# Mutational analysis of an antibody Fv against a four-helix bundle protein

The surface covered by the binder is a largely helical face of the target, a four-helix bundle protein. It joins segments from near both ends of the chain and mixes lysines and arginines with polar and aliphatic side chains.

Target sequence: MEKIMKIKSYKDLNIWKRSIVVVKDIYKITKNFPKEEIYGLTSQLRKSAVSIPSNIAEGFARFYNKEYRKFLFISLGSCAELSTQIIIALRLGYLESKEADRLLNKIDEISKMTMSLIKRLNILSND

Starting Fv: VH: EVQLVESGGGLIQPGGSLRLSCAASGLTLSSNDMSWVRQAPGKGLEWVSVIEDSGSTYYADSVKGRFTISRDNSKNTLYLQMNSLRAEDTAVYYCARGYLIFDSWGQGTLVTVSS VL: DIQMTQSPSSLSASVGDRVTITCQASQDINGFVNWYQQKPGKAPKLLIYDADNLKTGVPSRFSGSGSGTDFTFTISSLQPEDIATYYCQQGEILPATFGQGTRLEIK

Folding the sequences together gives this model.
């Protein structure tokens, strides 16, 4: 099954563009975390955030839609991981509730758009 | 061939409840995403709800908390439970296969909400 | 939510004419626009998905193009049976949203 050829670069995907913004947001907010978290929660949040656009890009580079969908599911897993880590940061008092909600909403939108793309790739495979 | 047949529409007073059914043949509901899409008389199309093959459900803001999408896999039938009906819910309700691409549609069932 | 603005609201054309309908999304939708035909008194029918993919069994006179926010639906040579209302719909993210429709009539 061929990948979607109408989008010429992963950089054109809305899920990639929006996930890059989330990475910037995570690096910004984690600058204010306690120094003892540098190798703890700060590192975990940054890793999870970077994983989202990285797996979108890797999936796009794959020739087969089956592999593309696999990496998109990995990105969804990273969205869930990041959301959980944001909730942990909120409960530890490292984030204000307004900022946490804004980040969680952005991640939720990325997740929904990513699922839409996965379902689109399934339909194209069946047709 | 896919066939979707809606039923259960009718005249109801505001605040009332109604359950729509969509009998499917030519597809298995548990293997497909299924949506309800409505069309007010003389108006355009509005997505209402979807149930995923997994069973996860999503709703338009206009119906959230009032409508419930469900299915009975043994009867291969999709349902829309509509509670607290309002005049603006008056529409033809279509059953459709799909999440964001609606490639098969029923013929619709009319729901009229008026005093 | 993503708004879909369809133009024109109605049009009349003669058999054999080239007909063009446009649709604009309120934000970039990656070319994920679908086009439906709804004949009077009937359910909608999917013609084109993801901007330019013709659904199996749909006549080749129907086509679509566009990307980003601006999309076009074309009937290359209008036929009498093409009397219908045409809808665009974005497929990027829930909730699915439709244009307001274009009513096409034959002169």
């Amino acid at each position: 099954m061929e990948k979607i050829m109408k989008i010429k670069s992963y950089k054109d995907l809305n899920i990639w563009k929006r996930s890059i913004v989330v990475v910037k947001d995570i690096y910004k907010i984690t600058k204010n975390f306690p120094k003892e978290e540098i190798y703890g929660l700060t590192s975990q949040l940054r890793k999870s955030a970077v994983s989202i656009p990285s797996n979108i890009a890797e999936g796009f580079a794959r020739f087969y839609n089956k592999e593309y969908r696999k990496f998109l599911f990995i990105s969804l897993g990273s969205c869930a991981e990041l959301s959980t880590q944001i909730i942990i940061a909120l409960r530890l008092g490292y984030l204000e509730s307004k900022e946490a909600d804004r980040l969680l909403n952005k991640i939720d939108e990325i997740s929904k758009m990513t699922m839409s793309l996965i379902k689109r790739l399934n339909i194209l495979s069946n047709d | 061939e896919v066939q979707l047949v809606e039923s259960g529409g009718g005249l109801i007073q505001p605040g009332g409840s109604l359950r729509l059914s969509c009998a499917a043949s030519g597809l298995t509901l548990s293997s497909n995403d299924m949506s309800w899409v409505r069309q007010a008389p003389g108006k355009g199309l509005e997505w209402v709800s979807v149930i995923e093959d997994s069973g996860s459900t999503y709703y338009a803001d206009s119906v959230k908390g009032r409508f419930t999408i469900s299915r009975d896999n043994s009867k291969n039938t999709l349902y829309l439970q509509m509670n607290s009906l309002r005049a603006e819910d008056t529409a033809v309700y279509y059953c459709a296969r799909g999440y964001l691409i609606f490639d098969s549609w029923g013929q619709g069932t009319l729901v009229t909400v008026s005093s | 939510d993503i708004q879909m603005t369809q133009s024109p609201s109605s049009l009349s054309a003669s058999v054999g004419d080239r007909v063009t309908i446009t649709c604009q999304a309120s934000q970039d939708i990656n070319g994920f626009v679908n086009w439906y035909q709804q004949k009077p008194g009937k359910a909608p029918k999917l013609l084109i998905y993801d901007a330019d993919n013709l659904k199996t069994g749909v006549p080749s006179r129907f086509s679509g193009s566009g990307s980003g926010t601006d999309f076009t639906f074309t009937i290359s040579s209008l036929q009498p049976e093409d009397i219908a209302t045409y809808y665009c719909q974005q497929g990027e993210i829930l909730p699915a949203t439709f244009g307001q429709g274009t009513r096409l009539e034959i002169k």

All structures and binding effects described here are inferred by computation, not observed experimentally. Binder residues carry the prefix VH or VL and are numbered sequentially along each chain; target residues have no prefix. Each variant is made from, and compared with, the working design, the best so far.

## VL F32Y

VL F32, in CDR-L1, rests against I7 and R120. The predicted call on adding a hydroxyl is no difference. Tyrosine keeps both contacts, suggesting that the shared ring does the work, and phenylalanine stays.

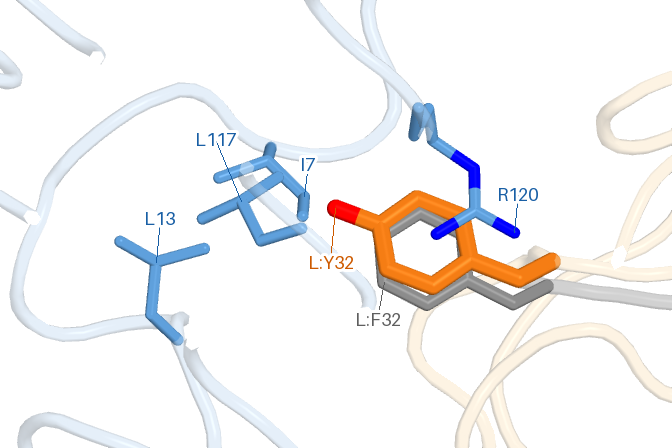
VL F32Y beside I7, L13, L117 and R120, with the old side chain gray, the new one orange and target residues blue. In every panel, a dashed line is a polar contact in that particular model; the discussion ignores those that don't recur across predictions.

## VL F32L

Leucine replaces the same ring against I7 and R120. This variant's predicted engagement with the target fades sharply. No reliable bound arrangement emerges, but the tolerance of tyrosine suggests that the site needs a broad aromatic face as well as hydrophobicity.

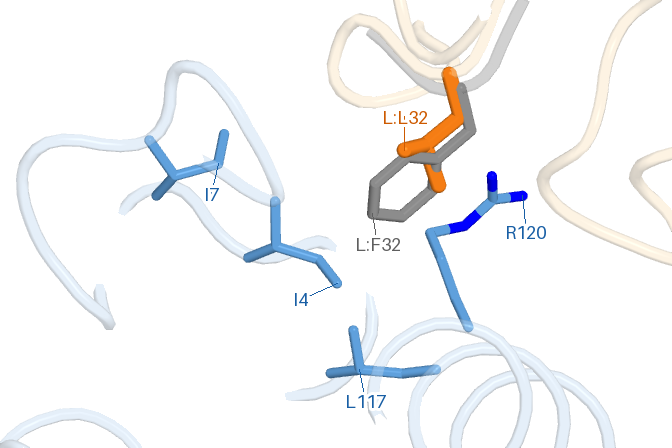
VL F32L with I4, I7, L117 and R120.

## VL D28I + VL T56L

VL D28 forms a salt bridge with K17 and a backbone hydrogen bond to N14, whereas VL T56, in CDR-L2, has no stable contact. With isoleucine and leucine in their places, the binder is predicted to bind much less tightly. Its placement becomes uncertain. Losing the charge pair is a plausible cause, although neither mutation is tested alone.

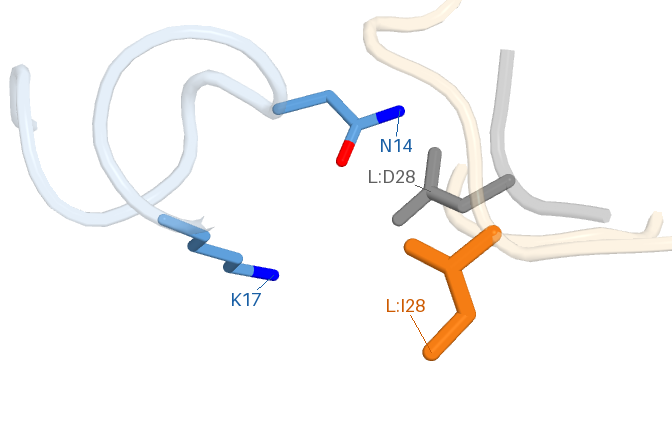
VL D28I with N14 and K17.

## VL D28Y + VL D50L

These mutations replace the aspartates that pair with K17 and R120, respectively. The computed call is far worse. The complex cannot be modelled with confidence. Removing acids from beside a basic surface probably hurts, but the cost cannot be divided between the sites.

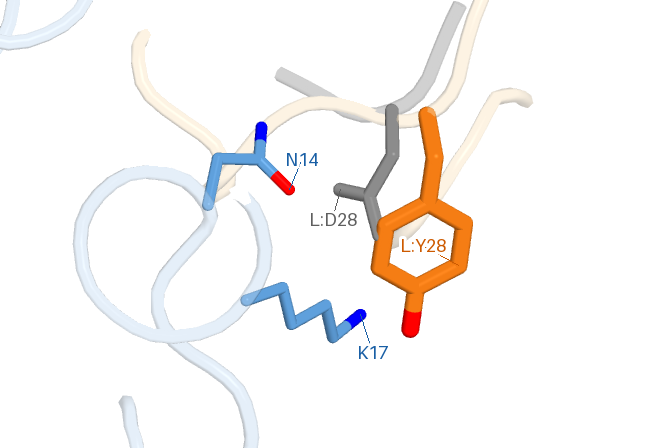
VL D28Y, superimposed on the earlier design's pose, with N14 and K17.

## VH D103V + VL E92Q

VH D103, in CDR-H3, makes no lasting contact, while VL E92, in CDR-L3, hydrogen-bonds to N14 and touches M113. The variant's modelled engagement intensifies, and it becomes the working design.

VH V103 now meets I123, and VH I101 gains R120 and L124. VL Q92 keeps M113 and trades the N14 bond for a backbone hydrogen bond to S116. An extended hydrophobic patch may explain the gain, though neither mutation can be credited separately.

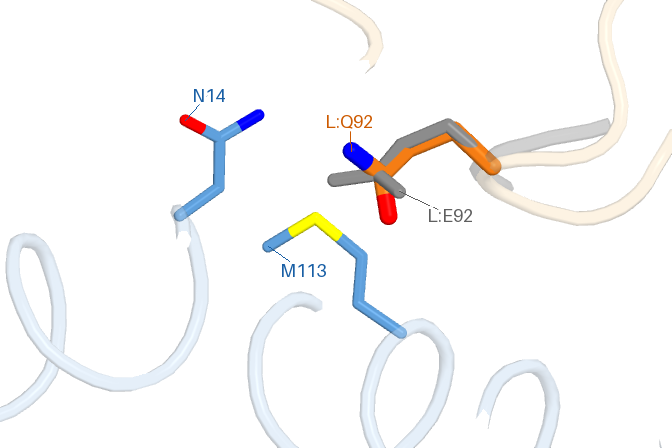
VL E92Q with N14 and M113.

## VH E52D

VH E52, in CDR-H2, lies against K119 and forms a salt bridge with it. With aspartate, the binder is expected to bind more tightly, and the mutation is carried forward. The contacts are unchanged and do not explain the gain; perhaps the shorter acid loses less freedom on pairing.

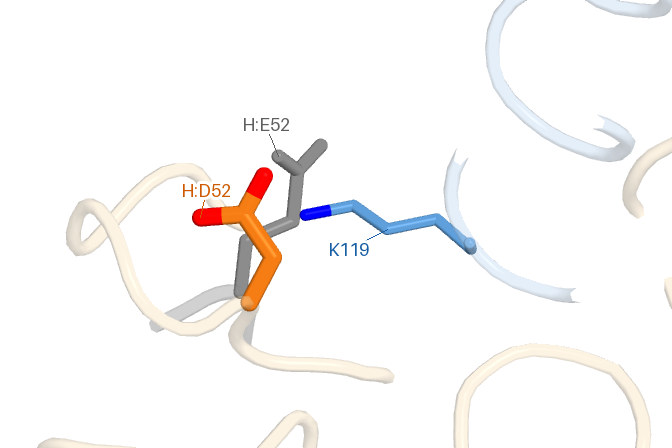
VH E52D with K119.

## VH L100D

Aspartate replaces a CDR-H3 leucine that leans on S116. The predicted call is better, so VH D100 joins the working design. It hydrogen-bonds to S116, while VL Q92 loses its bond to that serine and VH I101 loses contact with I123. Either the new bond or the smaller side chain could be responsible.

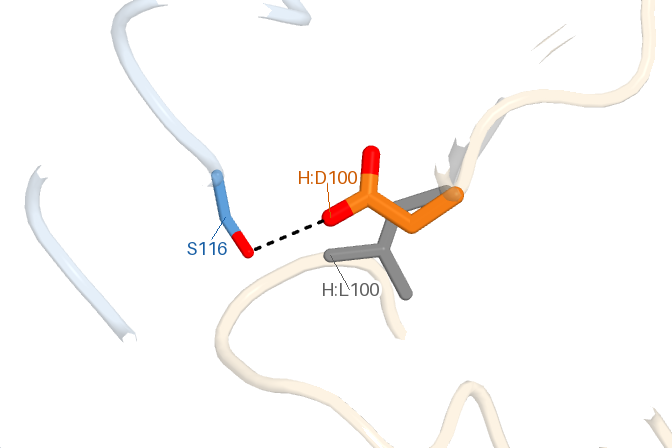
VH L100D with S116.

## VL N30H

VL N30, in CDR-L1, nestles against I7, L13 and N14, hydrogen-bonding to the backbone of D12 and N14 and to the N14 side chain. The histidine variant's computed engagement fades severely. No dependable pose remains, possibly because a rigid imidazole cannot fit so near the target backbone.

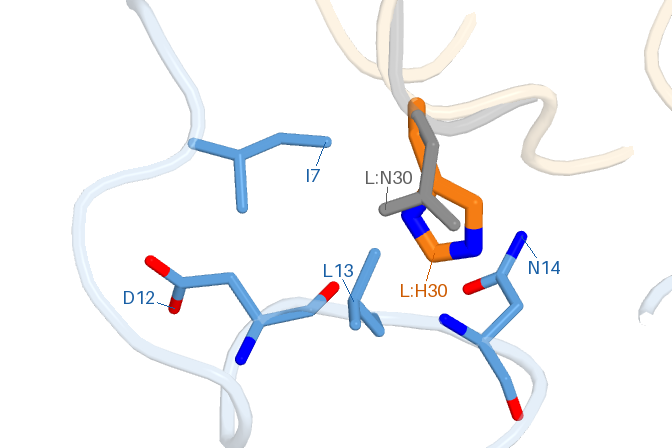
VL N30H, superimposed on the earlier design's pose, with I7, D12, L13 and N14.

## VH D100V

Valine removes the carboxylate that hydrogen-bonds to S116. With this mutation, the modelled binder holds the target more tightly, and valine is adopted. It packs against both S116 and R120, while VH R97 reaches I123. Since aspartate and valine each improve on leucine, compactness may matter more here than hydrogen bonding.

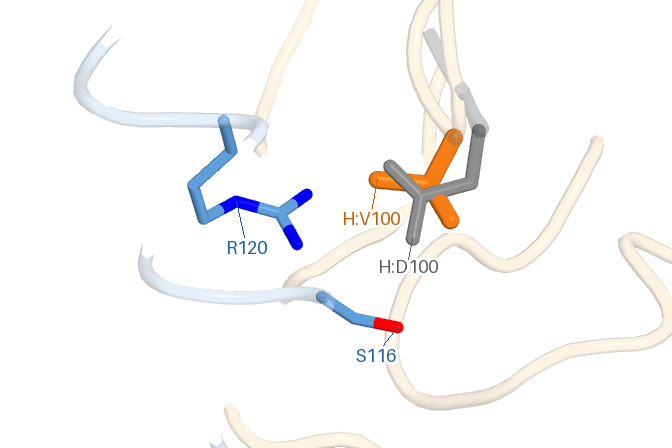
VH D100V with S116 and R120.

## VH Y99N

VH Y99, in CDR-H3, spreads across M115, S116 and K119. For asparagine, the predicted call is far worse. The new residue only grazes K119. Although VH V100 picks up that lysine, VH D52 stops packing against it and VH I101 loses R120. The ring apparently both covers the helix and supports neighboring contacts.

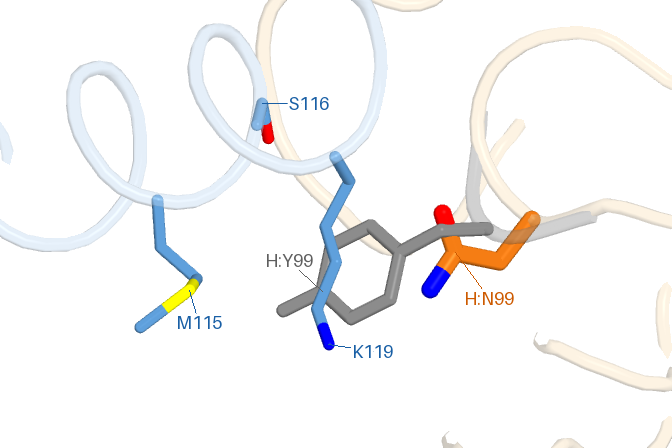
VH Y99N with M115, S116 and K119.

## VH S56T + VL N30D

VH S56, in CDR-H2, has no persistent contact, whereas VL N30 engages I7 and D12 through N14. The variant's predicted engagement remains about steady, and neither mutation is kept.

VH T56 likewise finds no partner. VL D30 preserves the packing and the bonds to N14 but loses the bond to D12, while VL D28 adds contacts with N14. These changes may offset one another.

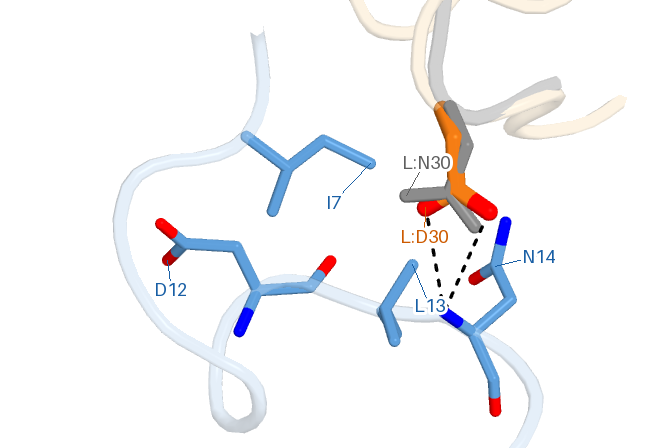
VL N30D with I7, D12, L13 and N14.

## VH Y99V

Valine replaces the tyrosine covering M115, S116 and K119. With it, the binder is predicted to bind less tightly. VH V99 reaches only K119, which loses its packing with VH D33 and VH D52 and its salt bridge with VH D53. Gains elsewhere, including a salt bridge from VL D52 to K6, do not compensate. Valine seems to replace more of the ring's packing than asparagine does, but still too little.

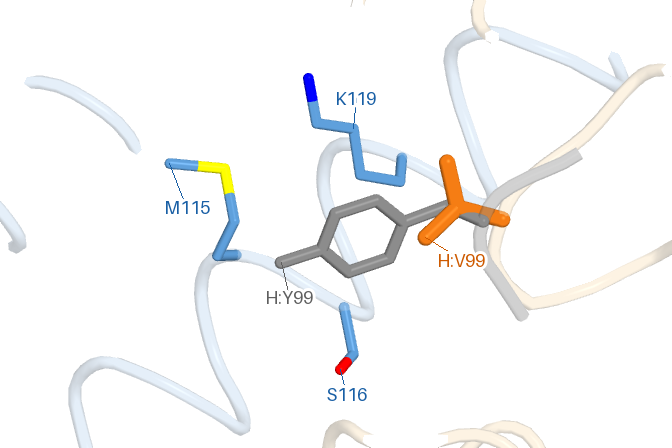
VH Y99V with M115, S116 and K119.

## VH L29V

VH L29, in CDR-H1, makes no consistent contact with the target. The computed call on valine is no difference. It also stays outside the interface, which probably explains the result, and leucine is retained.

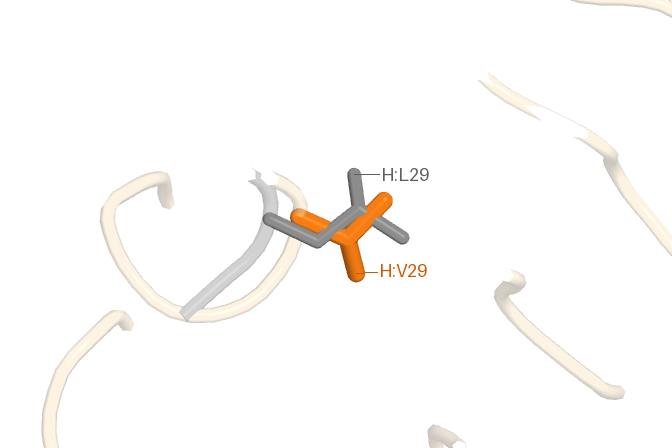
VH L29V, with no target residue near enough to be drawn.

## VL N30E

A longer, acidic side chain replaces the asparagine beside I7 and D12 through N14. Engagement is expected to stay about level, leaving the working design unchanged. VL E30 holds L13 and N14 but gives up I7 and D12, and VL Q27 loses a hydrogen bond to R18. In possible compensation, VL D52 pairs with K6 and VL Q92 bonds to N14. Flexibility may let glutamate fit where histidine does not.

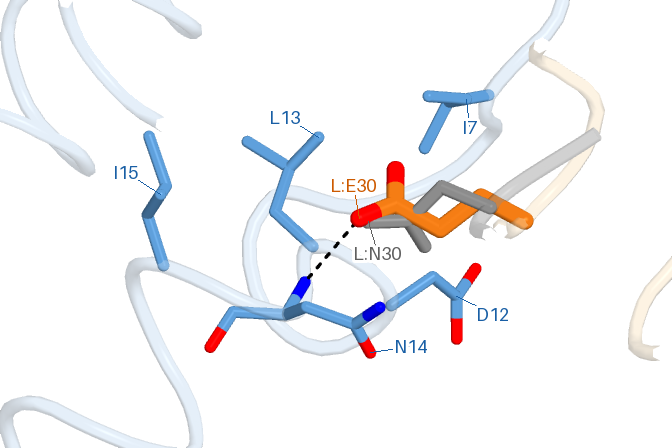
VL N30E with I7, D12, L13, N14 and I15.

## VL F32Y in the updated background

VL F32 now touches L117 as well as I7 and R120. With tyrosine, the binder is predicted to bind about as tightly, so phenylalanine again stays. VL Y32 retains only R120, and VH V100 loses its contact with that arginine. The sparser contacts do not explain the even outcome, though it again suggests that either ring serves.

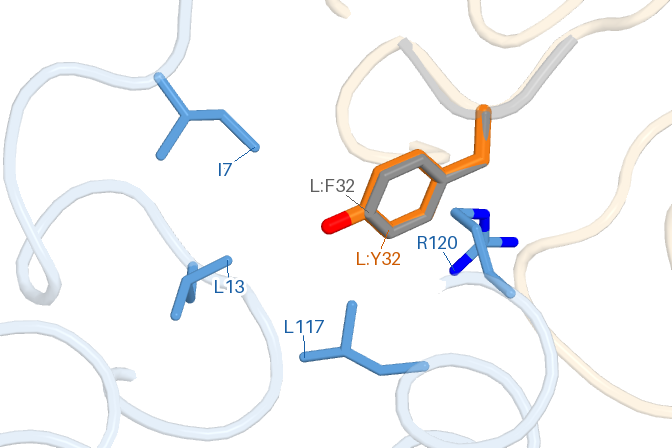
VL F32Y with I7, L13, L117 and R120.

## VH V100E

Glutamate replaces the valine seated against S116 and R120. The predicted call is worse. VH E100 merely brushes both residues, and VH R97 loses I123. Charge alone is an unlikely cause, because aspartate improves on leucine; excess length fits the series better.

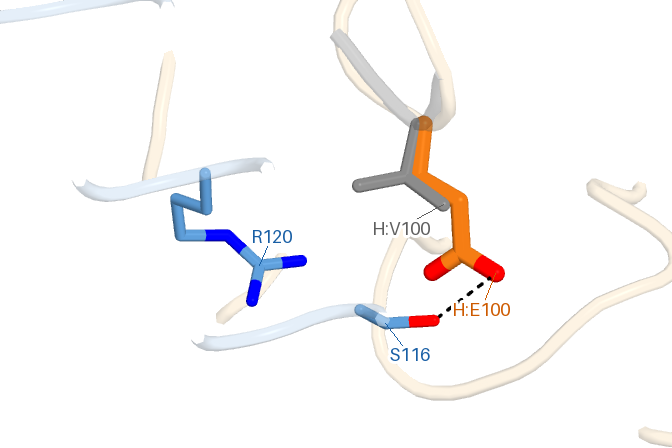
VH V100E with S116 and R120.

## What the target favors

The best design carries VH E52D + VH L100V + VH D103V + VL E92Q. It is predicted to bind far better than the starting Fv, through a confidently modelled interface.

Its sequence: VH: EVQLVESGGGLIQPGGSLRLSCAASGLTLSSNDMSWVRQAPGKGLEWVSVIDDSGSTYYADSVKGRFTISRDNSKNTLYLQMNSLRAEDTAVYYCARGYVIFVSWGQGTLVTVSS VL: DIQMTQSPSSLSASVGDRVTITCQASQDINGFVNWYQQKPGKAPKLLIYDADNLKTGVPSRFSGSGSGTDFTFTISSLQPEDIATYYCQQGQILPATFGQGTRLEIK

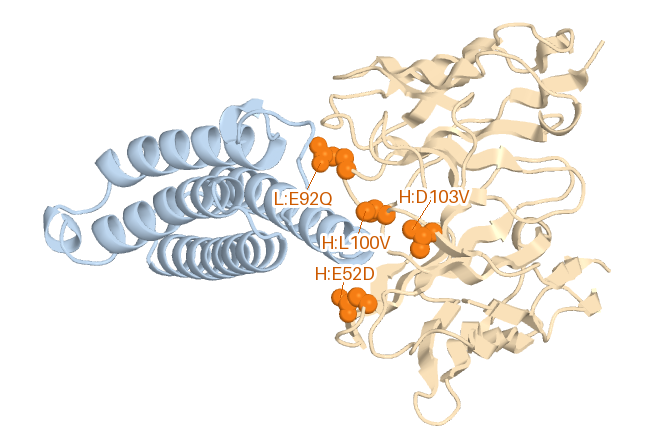
The final complex, with the target pale blue, the binder pale orange and side chains that differ from the start as orange spheres.

The predictions favor acids facing the target's basic residues: VH D33, VH D52 and VH D53 around K119, and VL D50 at R120. They favor aromatic rings at VH 99, across M115, S116 and K119, and at VL 32, beside I7 and R120. VH 100 is best compact, with valine leading those tried. Aliphatic VH I101 and VH V103 cover the patch around I123, while VL Q92 and VL I93 cover M113, although VH V103 and VL Q92 are supported only as a pair. VL 30 suits an amide or acid that can hydrogen-bond to N14.

The predictions disfavor smaller, nonaromatic replacements for either ring, histidine at VL 30, and leucine or glutamate at VH 100. Hydrophobic replacements for VL D28 and VL D50 also look best avoided, though that evidence comes only from paired mutations.